# Replacements in a nanobody directed at a putative NUDIX hydrolase

The target was a putative NUDIX hydrolase from Roseimaritima.

Target sequence: MSDSDFISQLQRKLTQPLPGRESQRISMPGLTYGRHQGPAPRAARQAAVVVMLMRKEDRWMIPVTMRPLTIKHHGGQISLPGGRIEVGESSVEAALREFEEELGLSPVDPVLCGELSPLYVYASDNSVQPIVMACQYPSEPWRPDKVEVAEIIELAVEDLRRPDAWQTGIVQKPIRACGHRDVHSQISSKHSHDPVGHISYRAPGYCCSGHRVWGATGMILAELVACLP

Starting nanobody (VHH), numbered sequentially along the chain: QVQLVESGGGLVQAGGSLRLSCAASGLTSSLYIMGWFRQAPGKEREFVAAIFDLGNAYYADSVKGRFTISRDNSKNTQYLQMNSLKPEDTAVYYCAASRSGRLRSDANADYWGQGTQVTVSS

A model of the two together, with the target as the first chain:
Amino acid sequence: MSDSDFISQLQRKLTQPLPGRESQRISMPGLTYGRHQGPAPRAARQAAVVVMLMRKEDRWMIPVTMRPLTIKHHGGQISLPGGRIEVGESSVEAALREFEEELGLSPVDPVLCGELSPLYVYASDNSVQPIVMACQYPSEPWRPDKVEVAEIIELAVEDLRRPDAWQTGIVQKPIRACGHRDVHSQISSKHSHDPVGHISYRAPGYCCSGHRVWGATGMILAELVACLP
Amino acid sequence: QVQLVESGGGLVQAGGSLRLSCAASGLTSSLYIMGWFRQAPGKEREFVAAIFDLGNAYYADSVKGRFTISRDNSKNTQYLQMNSLKPEDTAVYYCAASRSGRLRSDANADYWGQGTQVTVSS
């Protein structure tokens, strides 16, 4: 299949009813029963993320970002490039702006493929609009924002399509102490990179190149895979 | 400022053809979807057709096979070729453009033309 045929078939699929409405209904927390078919609350923050398909040799690659492991919140979490839609900005414009800010390069010859289903992320109170685009594979190295991005990881579409790529796995989060608080406990917290304990729970997502891609990013990529030619 | 200007509407006999044009000015990017909606008297405005920057197009079921949308990016102009016209195609046709990744409903459109009347007589 040529690259242009792949893009054209993807564009056609994205203009049809999307599978994500069914996925979102299944994935929504039980506390929102009966409301998972509706839009996010109107007060929810509006965000856009981009699935940027890049042709590298004979493979399609998707760049994602990993947060630094030293960040207490979301350390090591895999995310699509994206962020808040600003006043006067479209979702496509926001997605492209955030892509350049986080990855340090502008997409070369970008092509719009369409949208995936929007989803509400309760943890951040964001309504997220995924945008699907394609561009040329960059000729220069990524220039990630070193404070916010520890690494840029390129996921191969072929790896996401393998029958065993989507799994329910164990996710651990460190538990910080929340008992006694005094000024000196803050000083000694430099030794608390070791967790007091962990919360372990089962989460669906992708296992790809030694990384877990779960949560909103995992759900978005699952819908993308369902739309691929 | 963005302007969309339709032309090509008119009166035609059932079974006939018309070609609508929509010229866009003031758009600062080629990354937009262009399309057509229509509104018959007493009815809600409905989606007709849309086309991506690279020419991939999609259609409402009611016009599929009879209407063809095309786009000339060098002129920032889109065209709607309407063949095998029926009296139920009688409506005001609106050019629309979207800066988002979708153009299927009124809410998706960021820009609208003033509309051009198409009347198909029986």

All structures and changes in binding described here were predicted by computation, and none was measured.

## F52V/Y58Q

The first mutant altered two aromatic residues in the binder's CDR2: F52, which lay against target Q11, T15, L112 and C113, and Y58, which rested on target T15. It underperformed the starting design in silico by a wide margin, so that design remained the parent. No reliable complex was predicted. Removing both rings probably cost too much buried surface, although their contributions could not be separated.

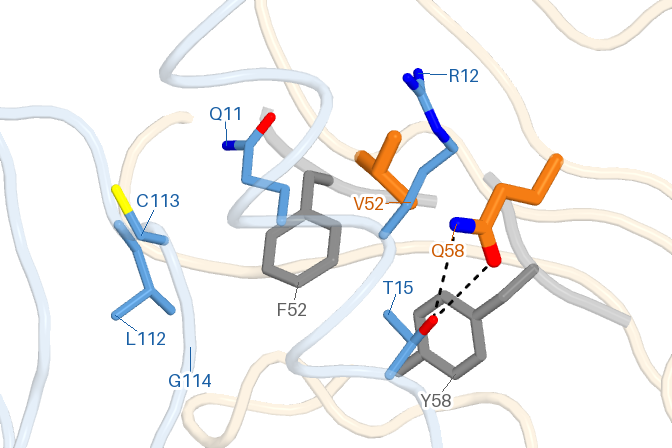
F52V/Y58Q, with old side chains in gray, new ones in orange, and target residues including Q11, T15, L112 and C113 in blue. The close-ups each come from a single predicted structure, whose polar contacts are dashed; some don't hold up in repeat predictions, and the text doesn't count them.

## S100A/G101M

In CDR3, S100 grazed target S90, S91, V92, L112 and E115, while the backbone of G101 hydrogen-bonded to target E115. Replacing them with alanine and methionine gave a far poorer predicted binder, which was set aside. The model could not place it on the target with confidence. Methionine may have crowded the interface or restricted a loop shape open to glycine, but the loss of the serine hydroxyl could also have mattered.

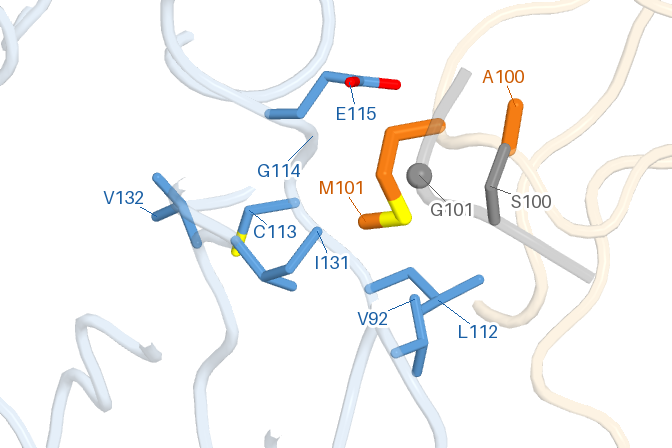
S100A/G101M with target residues including V92, L112, E115 and I131.

## L54E

L54 in CDR2, which made a hydrophobic contact with target V111, was replaced by glutamate. This mutant outperformed the parent in silico and took its place. E54 gave up the V111 contact and formed a hydrogen bond to target Q11. The position could thus reach either a nonpolar or a polar partner, and the new bond apparently outweighed what leucine had supplied.

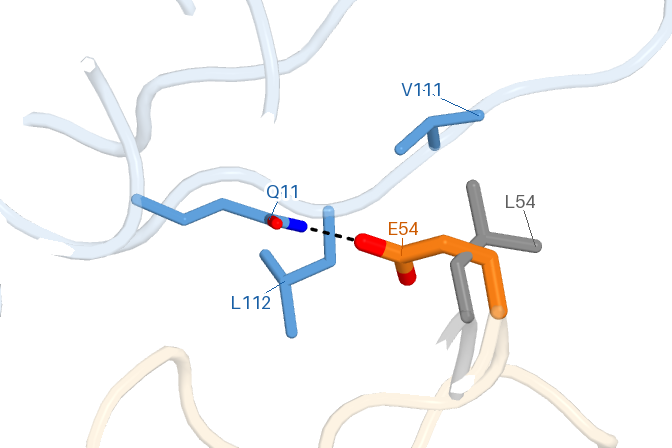
L54E with target Q11, V111 and L112.

## E54V/N108D

Valine next replaced E54, whose side chain had bonded to target Q11, and aspartate replaced N108, a CDR3 residue with no persistent target contact. The result was a better predicted binder, and both replacements were carried forward.

V54 regained the contact with target V111 and also had a backbone hydrogen bond with Q11. D108 stayed out of the interface, and binder R102 lost a hydrogen bond to the backbone of target L14. Engaging both partners from position 54 plausibly explained the gain, though an indirect effect of N108D could not be excluded.

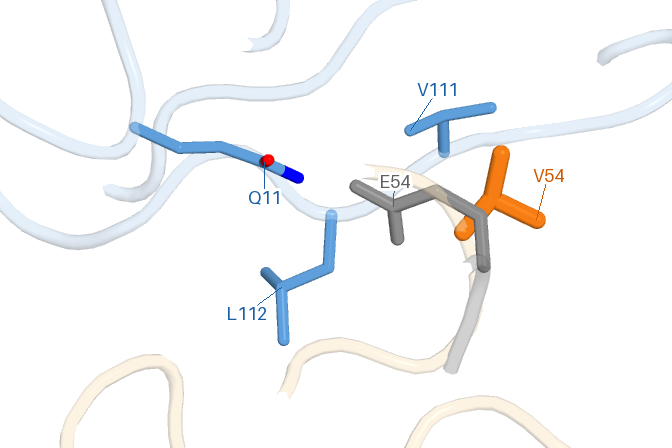
E54V with target Q11, V111 and L112.

## F52L

The ring of binder F52, now touching target Q11, T15, L112, C113 and G114, was exchanged for leucine. In silico the mutant underperformed, and F52 was retained. L52 still met Q11 and L112 but no longer reached T15, C113 or G114. Hydrophobicity alone therefore seemed insufficient: the broad ring was better shaped to span the target's helix and the neighboring strand.

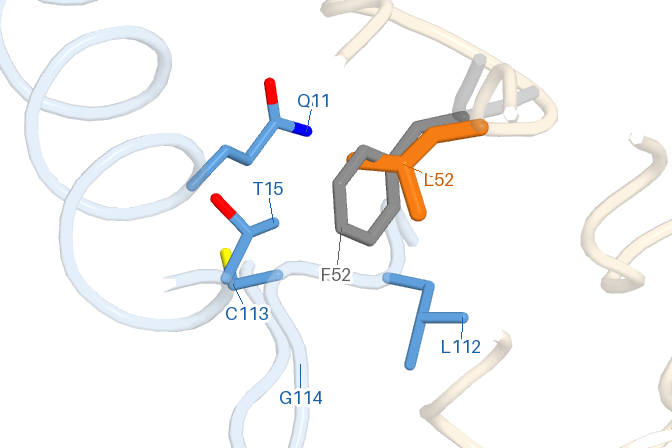
F52L with target Q11, T15, L112, C113 and G114.

## D53Y/S98D

Neither D53 in CDR2 nor S98 in CDR3 made lasting contact with the target. With tyrosine and aspartate in their places, the nanobody was a much poorer predicted binder, and the parent was kept. The new residues did not engage the target either, and binder L31 even gained contacts with target V92 and L112. The contacts did not explain the result; an effect on loop conformation was one possibility.

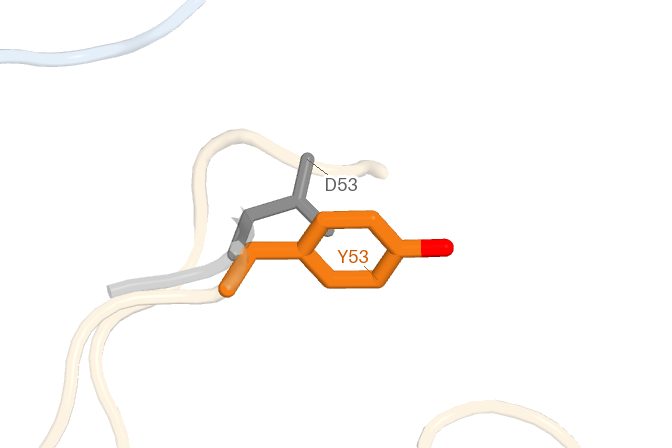
D53Y, with no target residue near enough to be drawn.

## G101L

Leucine was introduced at binder G101, which had met the target through a backbone hydrogen bond to E115. The mutant underperformed the parent in silico and was not taken further.

L101 kept the bond and added contacts with target V92, L112, G114, E115 and I131, while binder L31 and D53 also came against L112. However, binder I33 lost L112, R99 lost its backbone hydrogen bond to target S90, and R102 no longer lay against E115. Making room for the side chain appeared to displace interactions worth more than those it created.

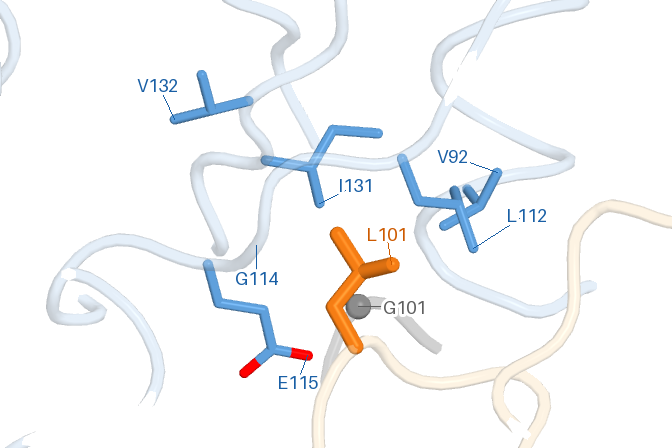
G101L with target residues including V92, L112, G114, E115 and I131.

## G55L

G55 in CDR2, which only brushed target S8 and Q11, was changed to leucine. A poorer predicted binder resulted, leaving the parent unchanged. L55 found no stable partner on the target. Glycine can adopt backbone angles that strain other residues, so the replacement may have disturbed the CDR2 turn while offering nothing in return.

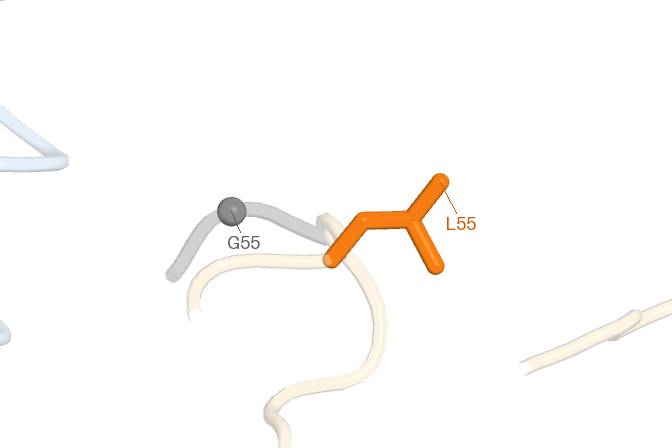
G55L, with the old binder overlaid on the new pose and no target residue near enough to be drawn.

## D53Y/R102A

Tyrosine again replaced binder D53, which lay outside the interface, this time together with alanine at R102, a CDR3 residue resting against target E115. The pair outperformed the parent in silico, and the mutant became the new parent.

Y53 made no consistent target contact, and A102 still touched E115, so the contacts offered no clear reason for the gain. They did show that the long arginine side chain was unnecessary for reaching E115. Because D53Y was tolerated here, S98D became the likelier cause of the D53Y/S98D result, although none of these replacements was tested alone.

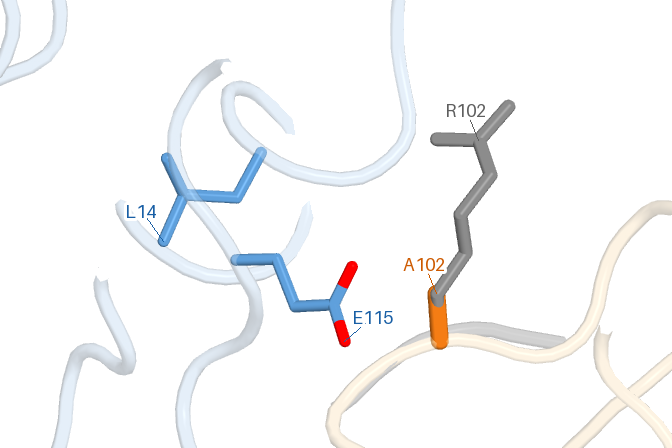
R102A with target L14 and E115.

## L31I/N56R

This mutant placed isoleucine at L31 in CDR1 and arginine at N56 in CDR2. L31 had nestled against target V111, L112 and M133. N56 had touched target S8, hydrogen-bonded to its backbone, and made a backbone hydrogen bond with Q11.

The mutant underperformed severely in silico and was discarded. It had no dependable predicted pose. Isoleucine's branch near the backbone may have fitted the hydrophobic patch badly, or arginine may have been too long to reproduce the close polar contacts of asparagine.

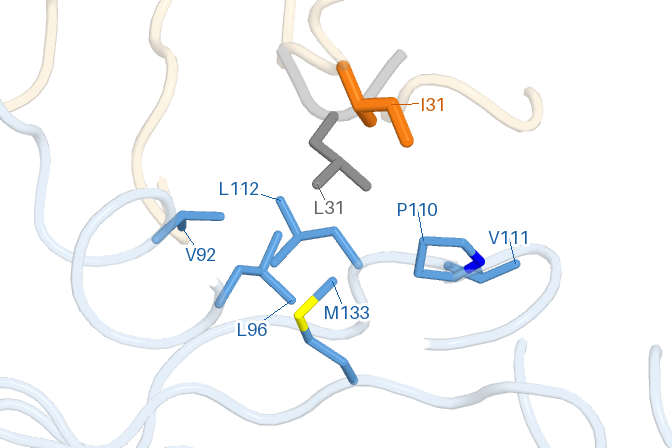
L31I overlaid on the parent's pose, with target residues including P110, V111, L112 and M133.

## I33K

Binder I33, a CDR1 residue in contact with target L112, was replaced by lysine. This single change produced a far poorer predicted binder, so isoleucine stayed. No convincing bound arrangement emerged. The likely cause was the cost of burying a charged group beside the nonpolar L112, which binder L31 and F52 also covered.

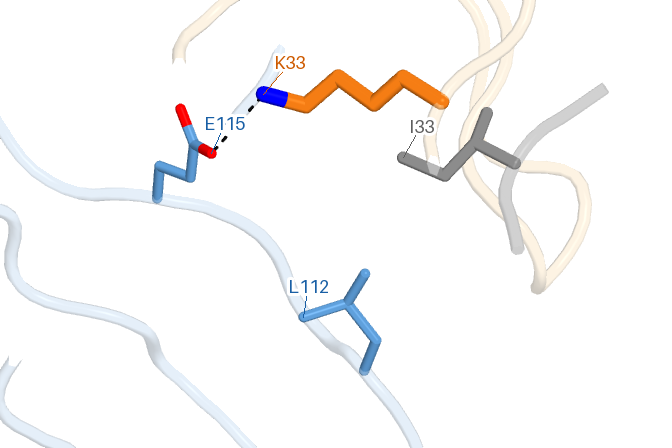
I33K with target L112 and E115.

## R99L/R104Q

Two CDR3 arginines were replaced, R99 by leucine and R104 by glutamine. R99 had formed a salt bridge with target E93 and a hydrogen bond to the backbone of G88, and had lain along S90, bonding to it through its own backbone. R104 had hydrogen-bonded to the backbone of target T15.

The mutant was a poorer predicted binder, and both arginines were kept. Q104 preserved the T15 bond, whereas L99 retained only the backbone bond to S90, and binder G101 lost its bond to target E115. This pattern pointed to position 99, where leucine could supply neither a positive charge nor side-chain hydrogen bonds, but did not rule out a role for R104Q.

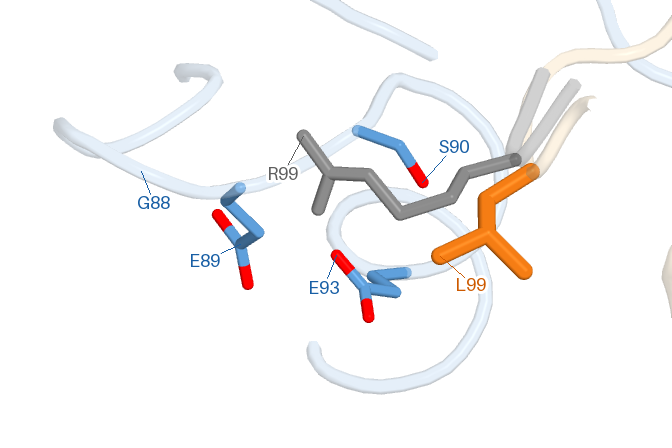
R99L with target G88, E89, S90 and E93.

## I33W/R99N

Tryptophan replaced binder I33, next to target L112, and asparagine replaced R99, the partner of target G88, S90 and E93. The combination greatly underperformed the parent in silico and was dropped. Its placement was too uncertain for contacts to be assigned. Tryptophan was plausibly too bulky for the space beside L112, and the short, neutral asparagine could not have maintained the salt bridge.

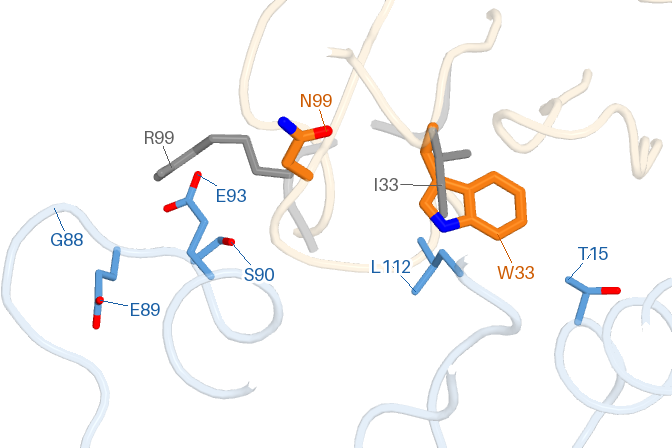
I33W/R99N overlaid on the parent's pose, with target residues including G88, S90, E93 and L112.

## I33F/N56W

Aromatic residues were introduced at binder I33, which contacted target L112, and at N56, which hydrogen-bonded with target S8 and Q11. The mutant was a much poorer predicted binder, and the parent stood. The model did not settle on a trustworthy complex. Either ring could have obstructed a close fit, and tryptophan also lacked the small amide with which N56 had approached the target helix.

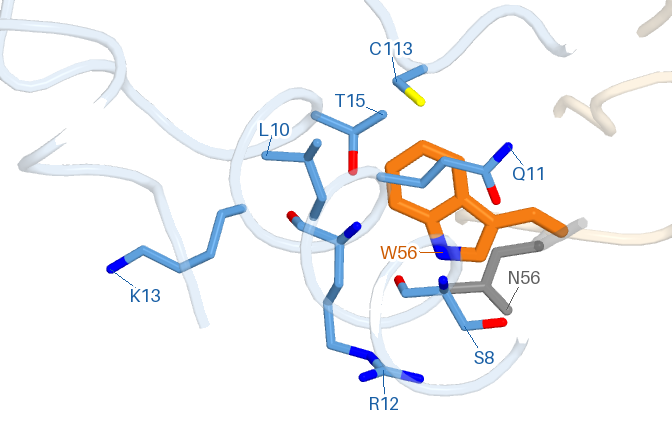
N56W overlaid on the parent's pose, with target residues including S8, Q11, R12 and T15.

## G55K/G101N

Binder G55, in marginal contact with target Q11, became lysine, and G101, bonded through its backbone to target E115, became asparagine. In silico this mutant underperformed by a large margin, and neither replacement was kept. No binding mode could be assigned with confidence. Since leucine had been unfavorable at each site separately, both loops may have depended on the small size or backbone freedom of glycine.

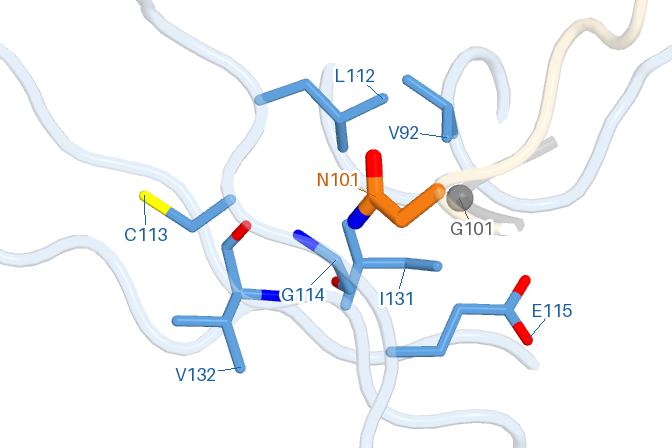
G101N overlaid on the parent's pose, with target residues including V92, L112, E115 and I131.

## V54L

Binder V54, which touched target V111 and had a backbone hydrogen bond with Q11, was returned to the original leucine. The reversion was a poorer predicted binder, so valine was retained.

L54 still reached V111 but lacked the Q11 bond. Binder N56 also lost its backbone bond with Q11 and simply leaned against that residue. With no second replacement involved, the comparison suggested that the more compact valine let CDR2 sit where it could form these bonds.

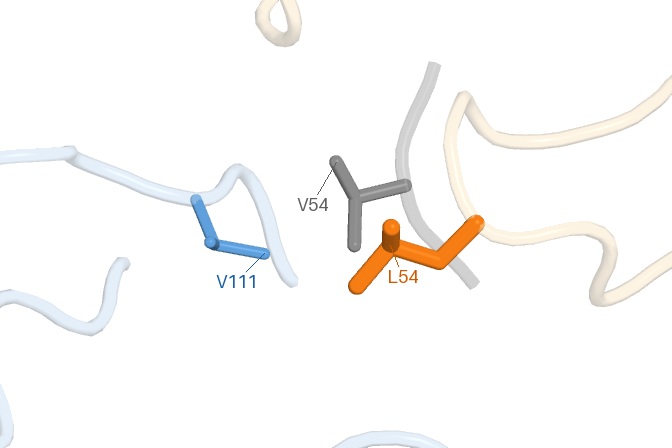
V54L with target V111.

## G55D

Aspartate was placed at binder G55, which only skimmed target Q11. The mutant heavily underperformed the parent in silico and was not adopted.

D55 formed no lasting target contact. Binder V54 lost both its Q11 bond and its V111 contact, and N56 shifted from lying against target S8 to lying against Q11. A new hydrogen bond from binder S30 to the backbone of target P110 evidently did not compensate. These changes supported the inference that G55 mattered mainly by allowing the loop to position its neighbors.

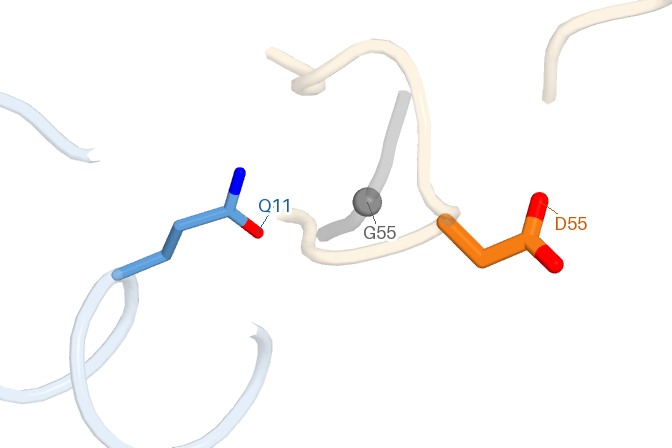
G55D with target Q11.

## The final design

The best design was the one obtained with D53Y/R102A. It differed from the starting nanobody by D53Y/L54V/R102A/N108D and was a far better predicted binder, with a confidently modelled interface.

Final sequence: QVQLVESGGGLVQAGGSLRLSCAASGLTSSLYIMGWFRQAPGKEREFVAAIFYVGNAYYADSVKGRFTISRDNSKNTQYLQMNSLKPEDTAVYYCAASRSGALRSDADADYWGQGTQVTVSS

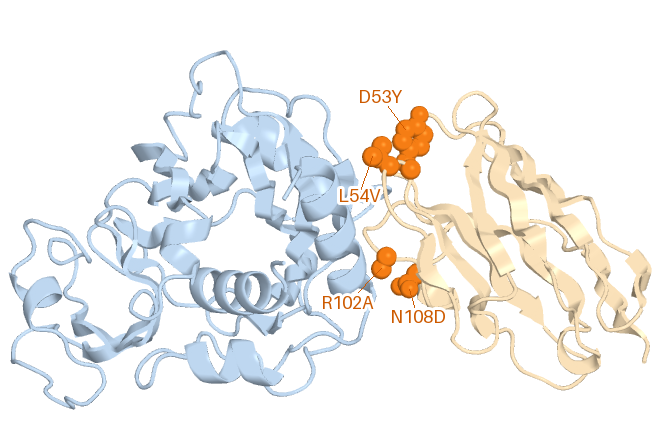
The whole final complex, with the target in pale blue, the binder in pale orange, and side chains that differ from the start as orange spheres.

## What the predictions favored

The predictions favored a closely fitted hydrophobic cover for target V111, L112 and M133, built from binder L31, I33, F52 and V54. Position 52 did better with an aromatic ring that also reached the target helix at Q11 and T15. At position 54, valine combined nonpolar contact with backbone hydrogen bonding, and both it and glutamate were preferred to leucine. Every mutant with a charged or aromatic residue at position 33 fared far worse, although only lysine was tested alone.

Around this patch, the favored designs kept the small polar N56 at target S8 and Q11, Y58 and R104 at target T15, and the long, positive R99 at target G88, S90 and E93. Alanine sufficed at binder position 102. Y53 and D108 were carried along without direct contacts, and their individual value remained unknown.

The predictions argued against replacing binder G55 or G101, removing the CDR2 rings at 52 and 58, and, less certainly, placing a large residue at 56, a neutral one at 99 or aspartate at 98. Added contacts were no guarantee of stronger predicted binding when they came at the expense of existing hydrogen bonds and the fit around target L112.